A tyrosine marked one end of the site on the target, a DUF2732 domain-containing protein from Enterobacterales, and the last turns of a 90-residue minibinder gathered around it. From there, the binder's helices 2 and 3 ran along a helical, leucine-rich surface toward a cluster of charged target residues.

Target sequence: MKSFPDPIFTPVAENIKANREDERKTLLDGFAYRLRTISHKALRQKMTPTEIYHLLNGEAERIENEAGELNHV

Starting binder sequence: GPAEALRAALARLEAIEDAVSDFVNSDEDDLEVNVRESGRVFGAVSDFVRSLGADPLVSSDTKLRIFDRLTRAVISFLKAISRKVKKAMQ

Nothing was measured experimentally; all structures and binding effects were computational predictions. Each round altered the current lead, initially the starting design, and its changes were carried forward only if the variant ranked higher.

## Round 1: F42->I + A88->G

The F42->I + A88->G form of the binder was predicted to grip the target less tightly. Binder F42, in helix 2, had rested against target L35 and R36, and binder A88, in helix 3, against target P49. The variant had no reliable bound structure. Both changes removed nonpolar surface, so either could have loosened the packing.

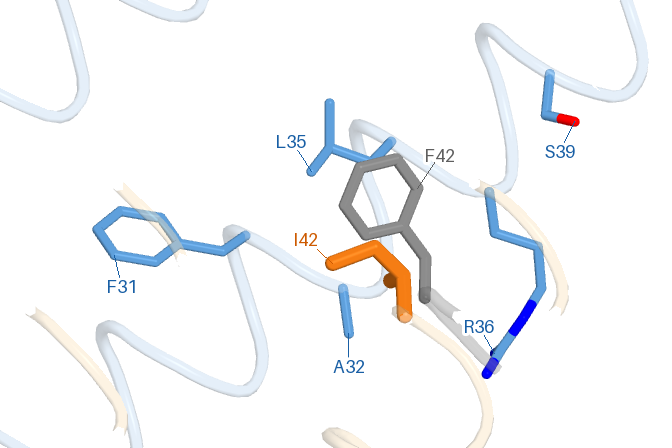
Binder F42->I near target F31, L35 and R36, with the old side chain gray, the new one orange and target residues blue. Dashes in these pictures mark polar contacts in a single prediction; only those that persist from model to model count as bonds in the text.

## Round 2: V45->M

As long as V45->M was included, the binder was expected to underperform the current lead. Binder V45, in helix 2, had sat against target A32. The variant could not be placed with confidence, but methionine may have been too long for such a close approach.

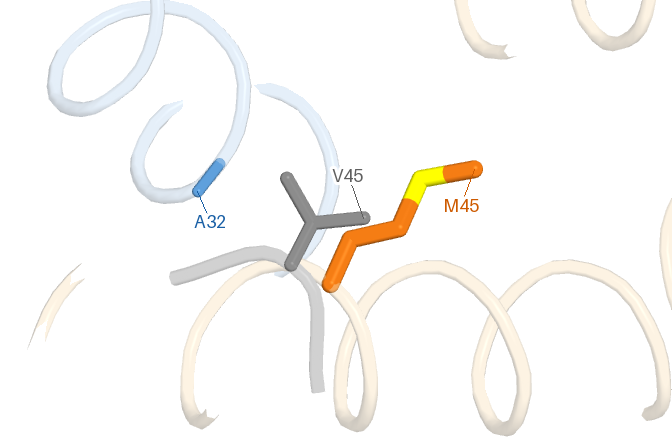
Binder V45->M opposite target A32.

## Round 3: F67->K

With F67->K, the binder likely ranked below the current lead in predicted binding. Binder F67, in helix 3, had lain across target R24, K25 and L28. The new contacts were uncertain, although lysine presumably sacrificed ring packing while bringing a positive charge toward basic neighbors.

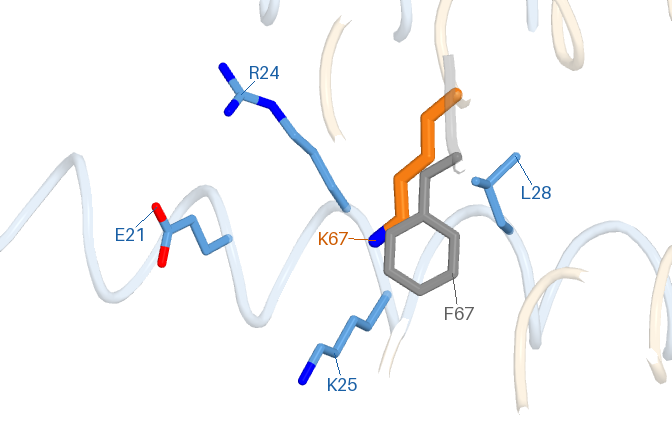
Binder F67->K beside target R24, K25 and L28.

## Round 4: S60->N + D68->Y

The S60->N + D68->Y form was computed to hold the target less tightly. On helix 3, binder S60 had formed a hydrogen bond to target E21, and binder D68 a salt bridge with target R24. No dependable complex emerged. Tyrosine could not supply that charge pairing, but the share of each change was unknown.

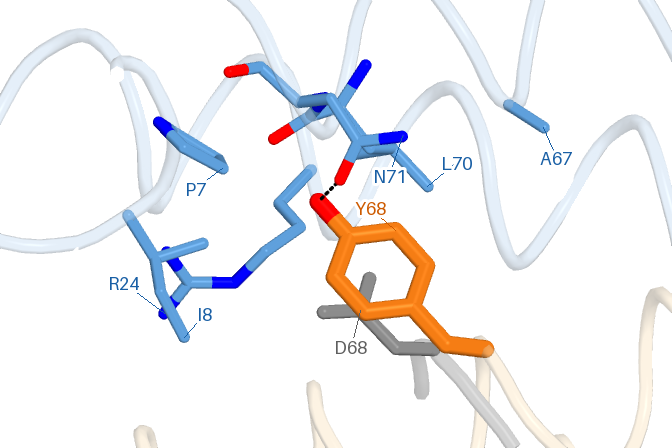
Binder D68->Y with target R24, A67 and L70.

## Round 5: L64->K

While it carried L64->K, the binder was predicted to trail the current lead. Binder L64, in helix 3, had nestled among target R20, E21 and R24. The variant's placement was unresolved. Leucine probably suited the hydrocarbon stems of these charged residues, whereas lysine risked repulsion from the arginines.

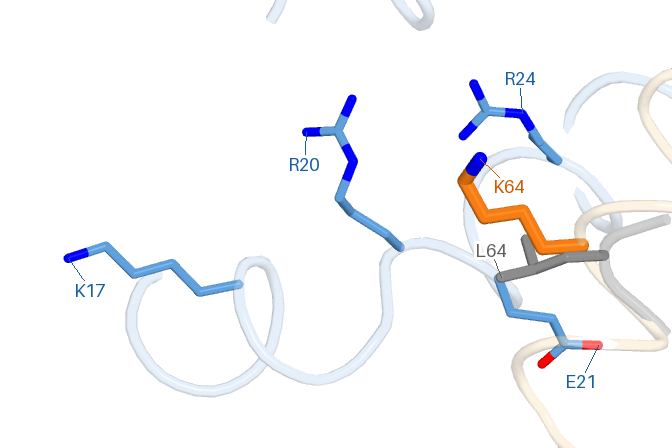
Binder L64->K among target R20, E21 and R24.

## Round 6: R36->S + A88->Y

With R36->S + A88->Y, predicted binding likely fell below that of the current lead. Binder R36, in helix 2, had leaned on target L43, and binder A88 on target P49. Serine may have been too short or tyrosine too bulky, but no trustworthy structure was available to distinguish these possibilities.

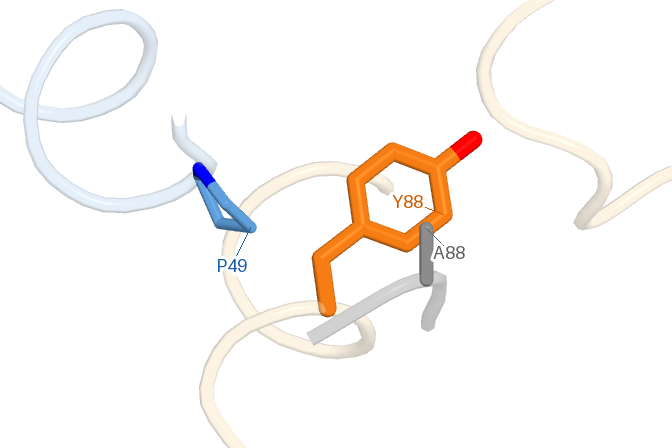
Binder A88->Y next to target P49.

## Round 7: F42->L + L64->F

The F42->L + L64->F form had a weaker predicted grip on the target. The changes removed a ring facing target L35 and R36 and introduced one facing target R20, E21 and R24. The resulting arrangement was uncertain. Both positions stayed hydrophobic, suggesting that shape also mattered for at least one of them.

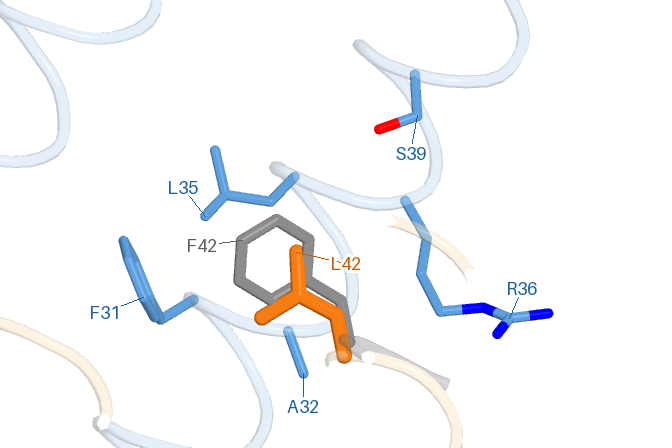
Binder F42->L near target F31, L35 and R36.

## Round 8: V35->L

As long as V35->L was included, the binder was predicted to outbind the current lead. Binder V35, in helix 2, had touched target S39 and L43; leucine kept the latter contact and exchanged the former for target A42. Its extra reach probably suited this nonpolar patch. Binder R50 also gained a salt bridge with target D29, and the variant became the current lead.

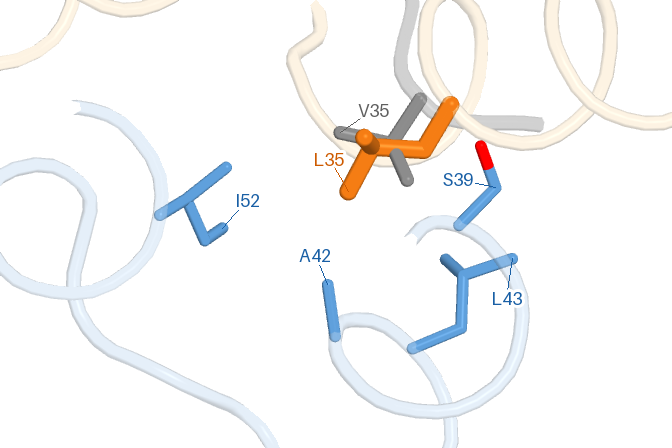
Binder V35->L with target S39, A42 and L43.

## Round 9: V85->I

With V85->I, the binder likely ranked below the current lead in computed affinity. Both side chains, late in helix 3, contacted target P49, I52 and Y53. Elsewhere, binder L78 exchanged target L56 for I63, binder S82 left target Y53, and the salt bridge from binder R50 to target D29 disappeared. The added bulk may have shifted the binder, although the local contacts did not explain the result.

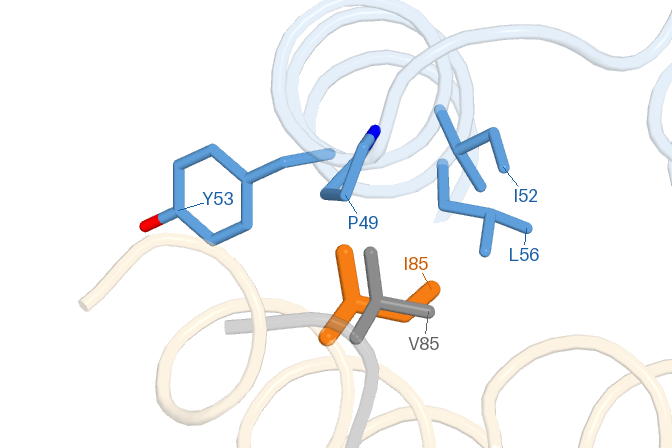
Binder V85->I against target P49, I52 and Y53.

## Round 10: M89->W

The M89->W form was predicted to grip the target less tightly. Binder M89, at the end of helix 3, had fitted against target P49, T50 and Y53. No convincing bound arrangement was obtained. A large, rigid indole may have been unable to follow a surface that flexible methionine could accommodate.

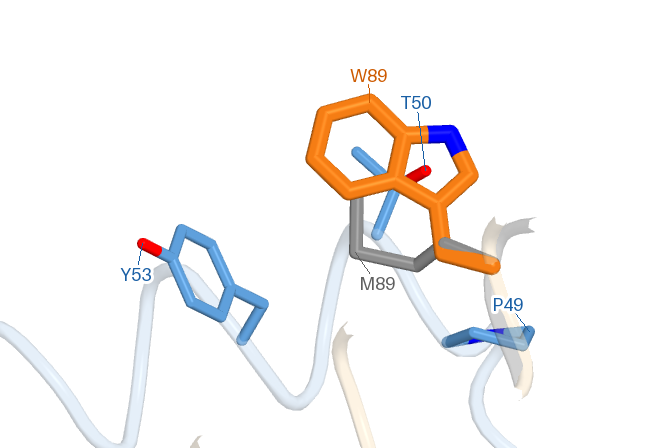
Binder M89->W beside target P49, T50 and Y53.

## Round 11: T71->G + V74->R

As long as T71->G + V74->R was included, the binder was expected to outbind the current lead by a wide margin. On helix 3, binder T71 had only grazed target L28, F31 and A67, and binder V74 had brushed target L28 and L35. Binder G71 remained marginal, but R74 lay against target F31 and I63 and formed a salt bridge with target E66.

Binder F42, L78 and I81 gained contacts with target F31, E59 and L56, respectively. Binder L78 left target L35, and the salt bridges from binder R50 and K79 to target D29 and E64 were lost. Arginine plausibly supplied both a packing surface and a complementary charge, while glycine may have made room. Neither change was tested alone, and both were carried forward.

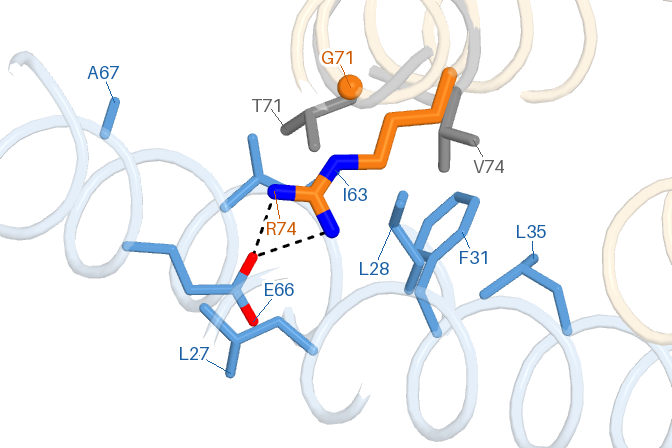
Binder T71->G + V74->R near target L28, F31, I63 and E66.

## Round 12: F67->M

With F67->M, the binder likely ranked far below the current lead in predicted binding. Binder F67 had still covered target R24, K25 and L28, and the variant could not be positioned reliably. Since methionine added no charge, this result and the earlier lysine both pointed to a need for the broad aromatic ring.

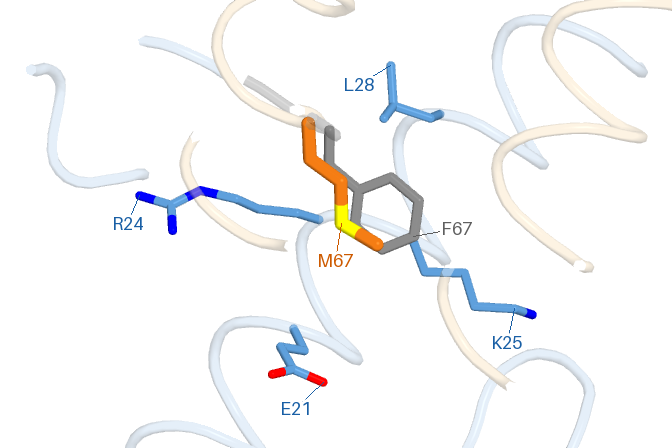
Binder F67->M beside target R24, K25 and L28.

## Round 13: V85->W

The V85->W form was computed to grip the target far less tightly. Binder V85 had by then been surrounded by target P49, I52, Y53 and L56. The tryptophan's contacts remained undetermined, but its large penalty, following the setback with isoleucine, suggested a pocket with little spare room.

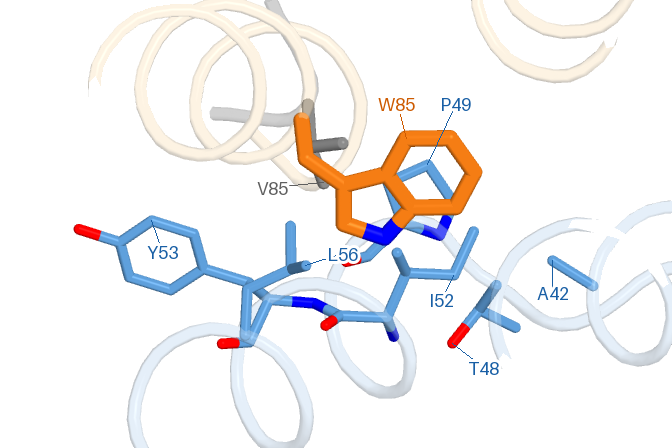
Binder V85->W, laid onto the earlier design's pose, among target P49, I52, Y53 and L56.

## Round 14: L64->D

While it carried L64->D, the binder was predicted to fall far short of the current lead. Binder L64 had rested against target R20 and E21, and no credible complex emerged for the variant. Aspartate may have repelled target E21, but lysine had also fared poorly, making lost nonpolar packing the simpler shared explanation.

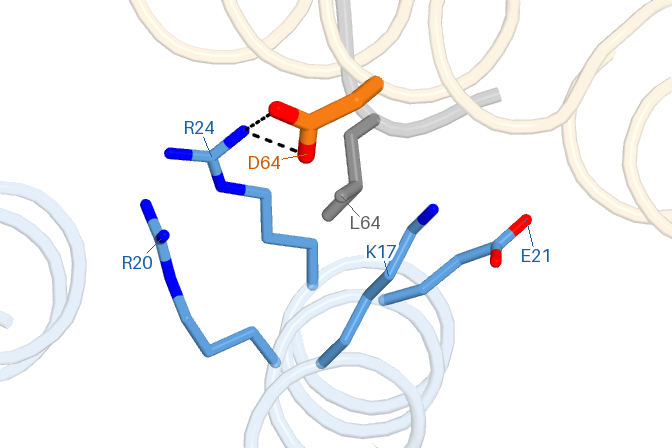
Binder L64->D among target R20, E21 and R24.

## Round 15: E32->G + F42->I

With E32->G + F42->I, the binder likely ranked below the current lead in modelled affinity. Binder E32, in helix 2, had leaned on target L43, which glycine scarcely reached. Binder I42 retained target F31 and R36 but exchanged target L35 for A32. Binder V45 and I75 lost their contacts with target A32 and I63, and new contacts from binder L64, F67 and R74 apparently did not compensate. Either smaller side chain could have been responsible.

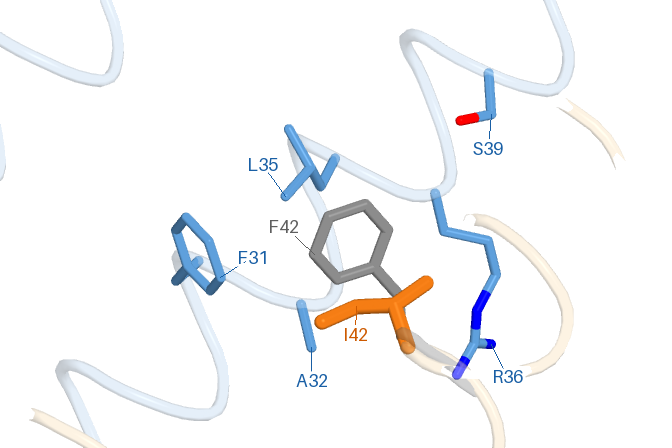
Binder F42->I near target F31, A32, L35 and R36.

## Round 16: G39->Y + F67->E

The G39->Y + F67->E form had a far weaker predicted grip. Binder G39, in helix 2, had only skimmed target R36 and S39, while binder F67 had covered target R24, K25 and L28. The new geometry was uncertain. Loss of the ring was a plausible cause, despite glutamate's complementary charge, though tyrosine may also have crowded the interface.

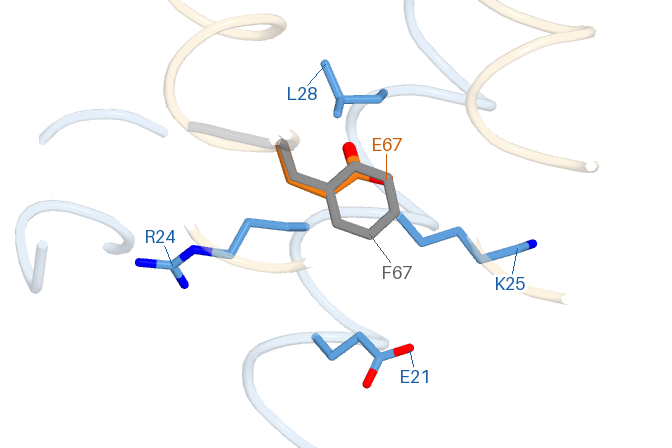
Binder F67->E, laid onto the earlier design's pose, beside target R24, K25 and L28.

## Round 17: I81->L + S82->I

As long as I81->L + S82->I was included, the binder was predicted to far outbind the current lead. On helix 3, binder position 81 kept its contact with target L56. Binder S82 had hardly reached target Y53 and L56, whereas isoleucine pressed against both, probably covering their hydrophobic surface better than a small polar residue could.

On helix 2, binder L35 reached target I52, and binder S46 and R50 engaged target D29 through a hydrogen bond and a salt bridge, respectively. Binder F42 lost target R36. The separate effects of the changes were unknown, and both entered the current lead.

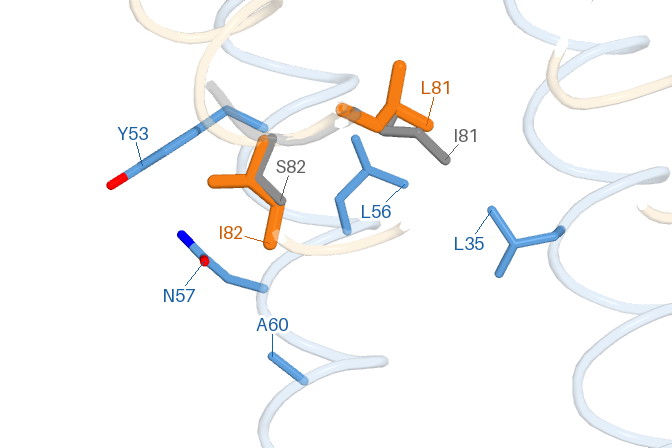
Binder I81->L + S82->I against target Y53 and L56.

## Round 18: D68->W + R74->F

With D68->W + R74->F, predicted binding likely fell below that of the current lead. Binder W68 touched target R24 without the former salt bridge. Binder F74 kept target F31 but turned from target I63 and E66 toward A32 and L35. Binder F42 traded target F31 and A32 for R36, and binder K63 lost its salt bridge with target E21. The new packing apparently did not repay the lost charge pairs.

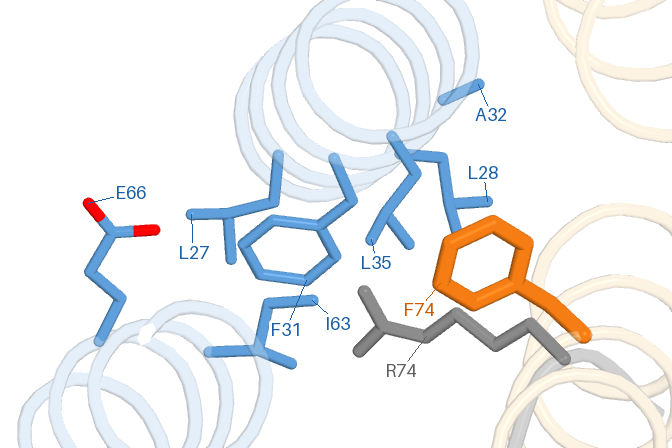
Binder R74->F near target F31, L35, I63 and E66.

## Round 19: K63->T + R74->F

The K63->T + R74->F form was predicted to grip the target far less tightly. Binder T63, in helix 3, still touched target E21 but lacked lysine's salt bridge. Binder F74 contacted target F31, A32, L35 and I63 without arginine's bridge to target E66, while binder F42 and L78 lost target F31. Both variants containing F74 thus suggested that charge pairing mattered, although neither isolated that change.

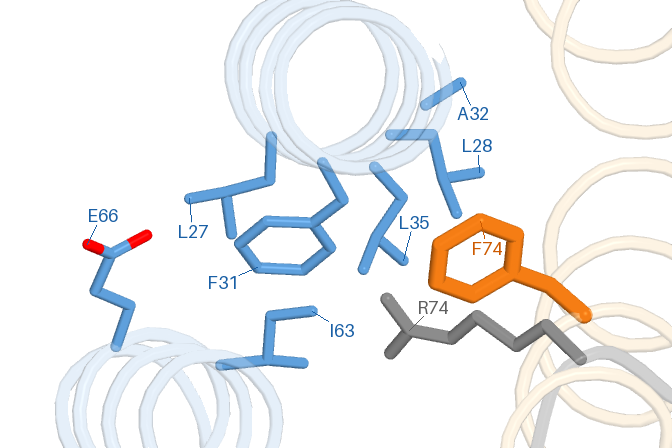
Binder R74->F with target F31, A32, L35, I63 and E66.

## Final design and target preferences

The best design was the round 17 variant, which carried V35->L + T71->G + V74->R + I81->L + S82->I. It ranked far above the start in predicted binding, and its interface was modelled with confidence.

Final binder sequence: GPAEALRAALARLEAIEDAVSDFVNSDEDDLEVNLRESGRVFGAVSDFVRSLGADPLVSSDTKLRIFDRLGRARISFLKALIRKVKKAMQ

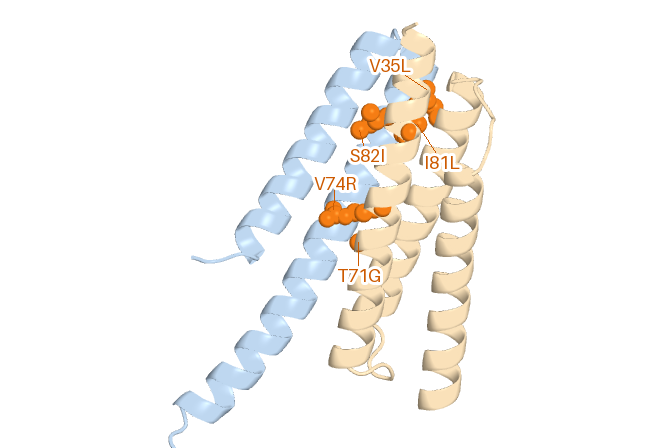
The whole final complex, with the target pale blue, the binder pale orange and side chains that differ from the start as orange spheres.

The predictions favored a closely fitted hydrophobic face across binder helices 2 and 3. Toward target L43, Y53 and L56, this meant leucine at binder position 35, the L81 and I82 pair, compact valine at 85 and flexible methionine at 89. Farther along, they favored binder F42 against target F31 and L35, a short side chain at binder position 45, and binder L64 and F67 against the stems of the target's charged residues.

Around that face, the favored design paired binder K63, D68 and R50 with target E21, R24 and D29, respectively. Binder R74, accompanied by G71, both covered nonpolar surface and reached target E66. Both large predicted gains included a longer side chain where the old one had scarcely met the target. The predictions disfavored charge at binder position 64, loss of the ring at 67, and extra bulk at 45, 85 or 89. Paired changes also argued, less directly, against replacing binder F42 or giving up the charges at binder positions 63, 68 and 74.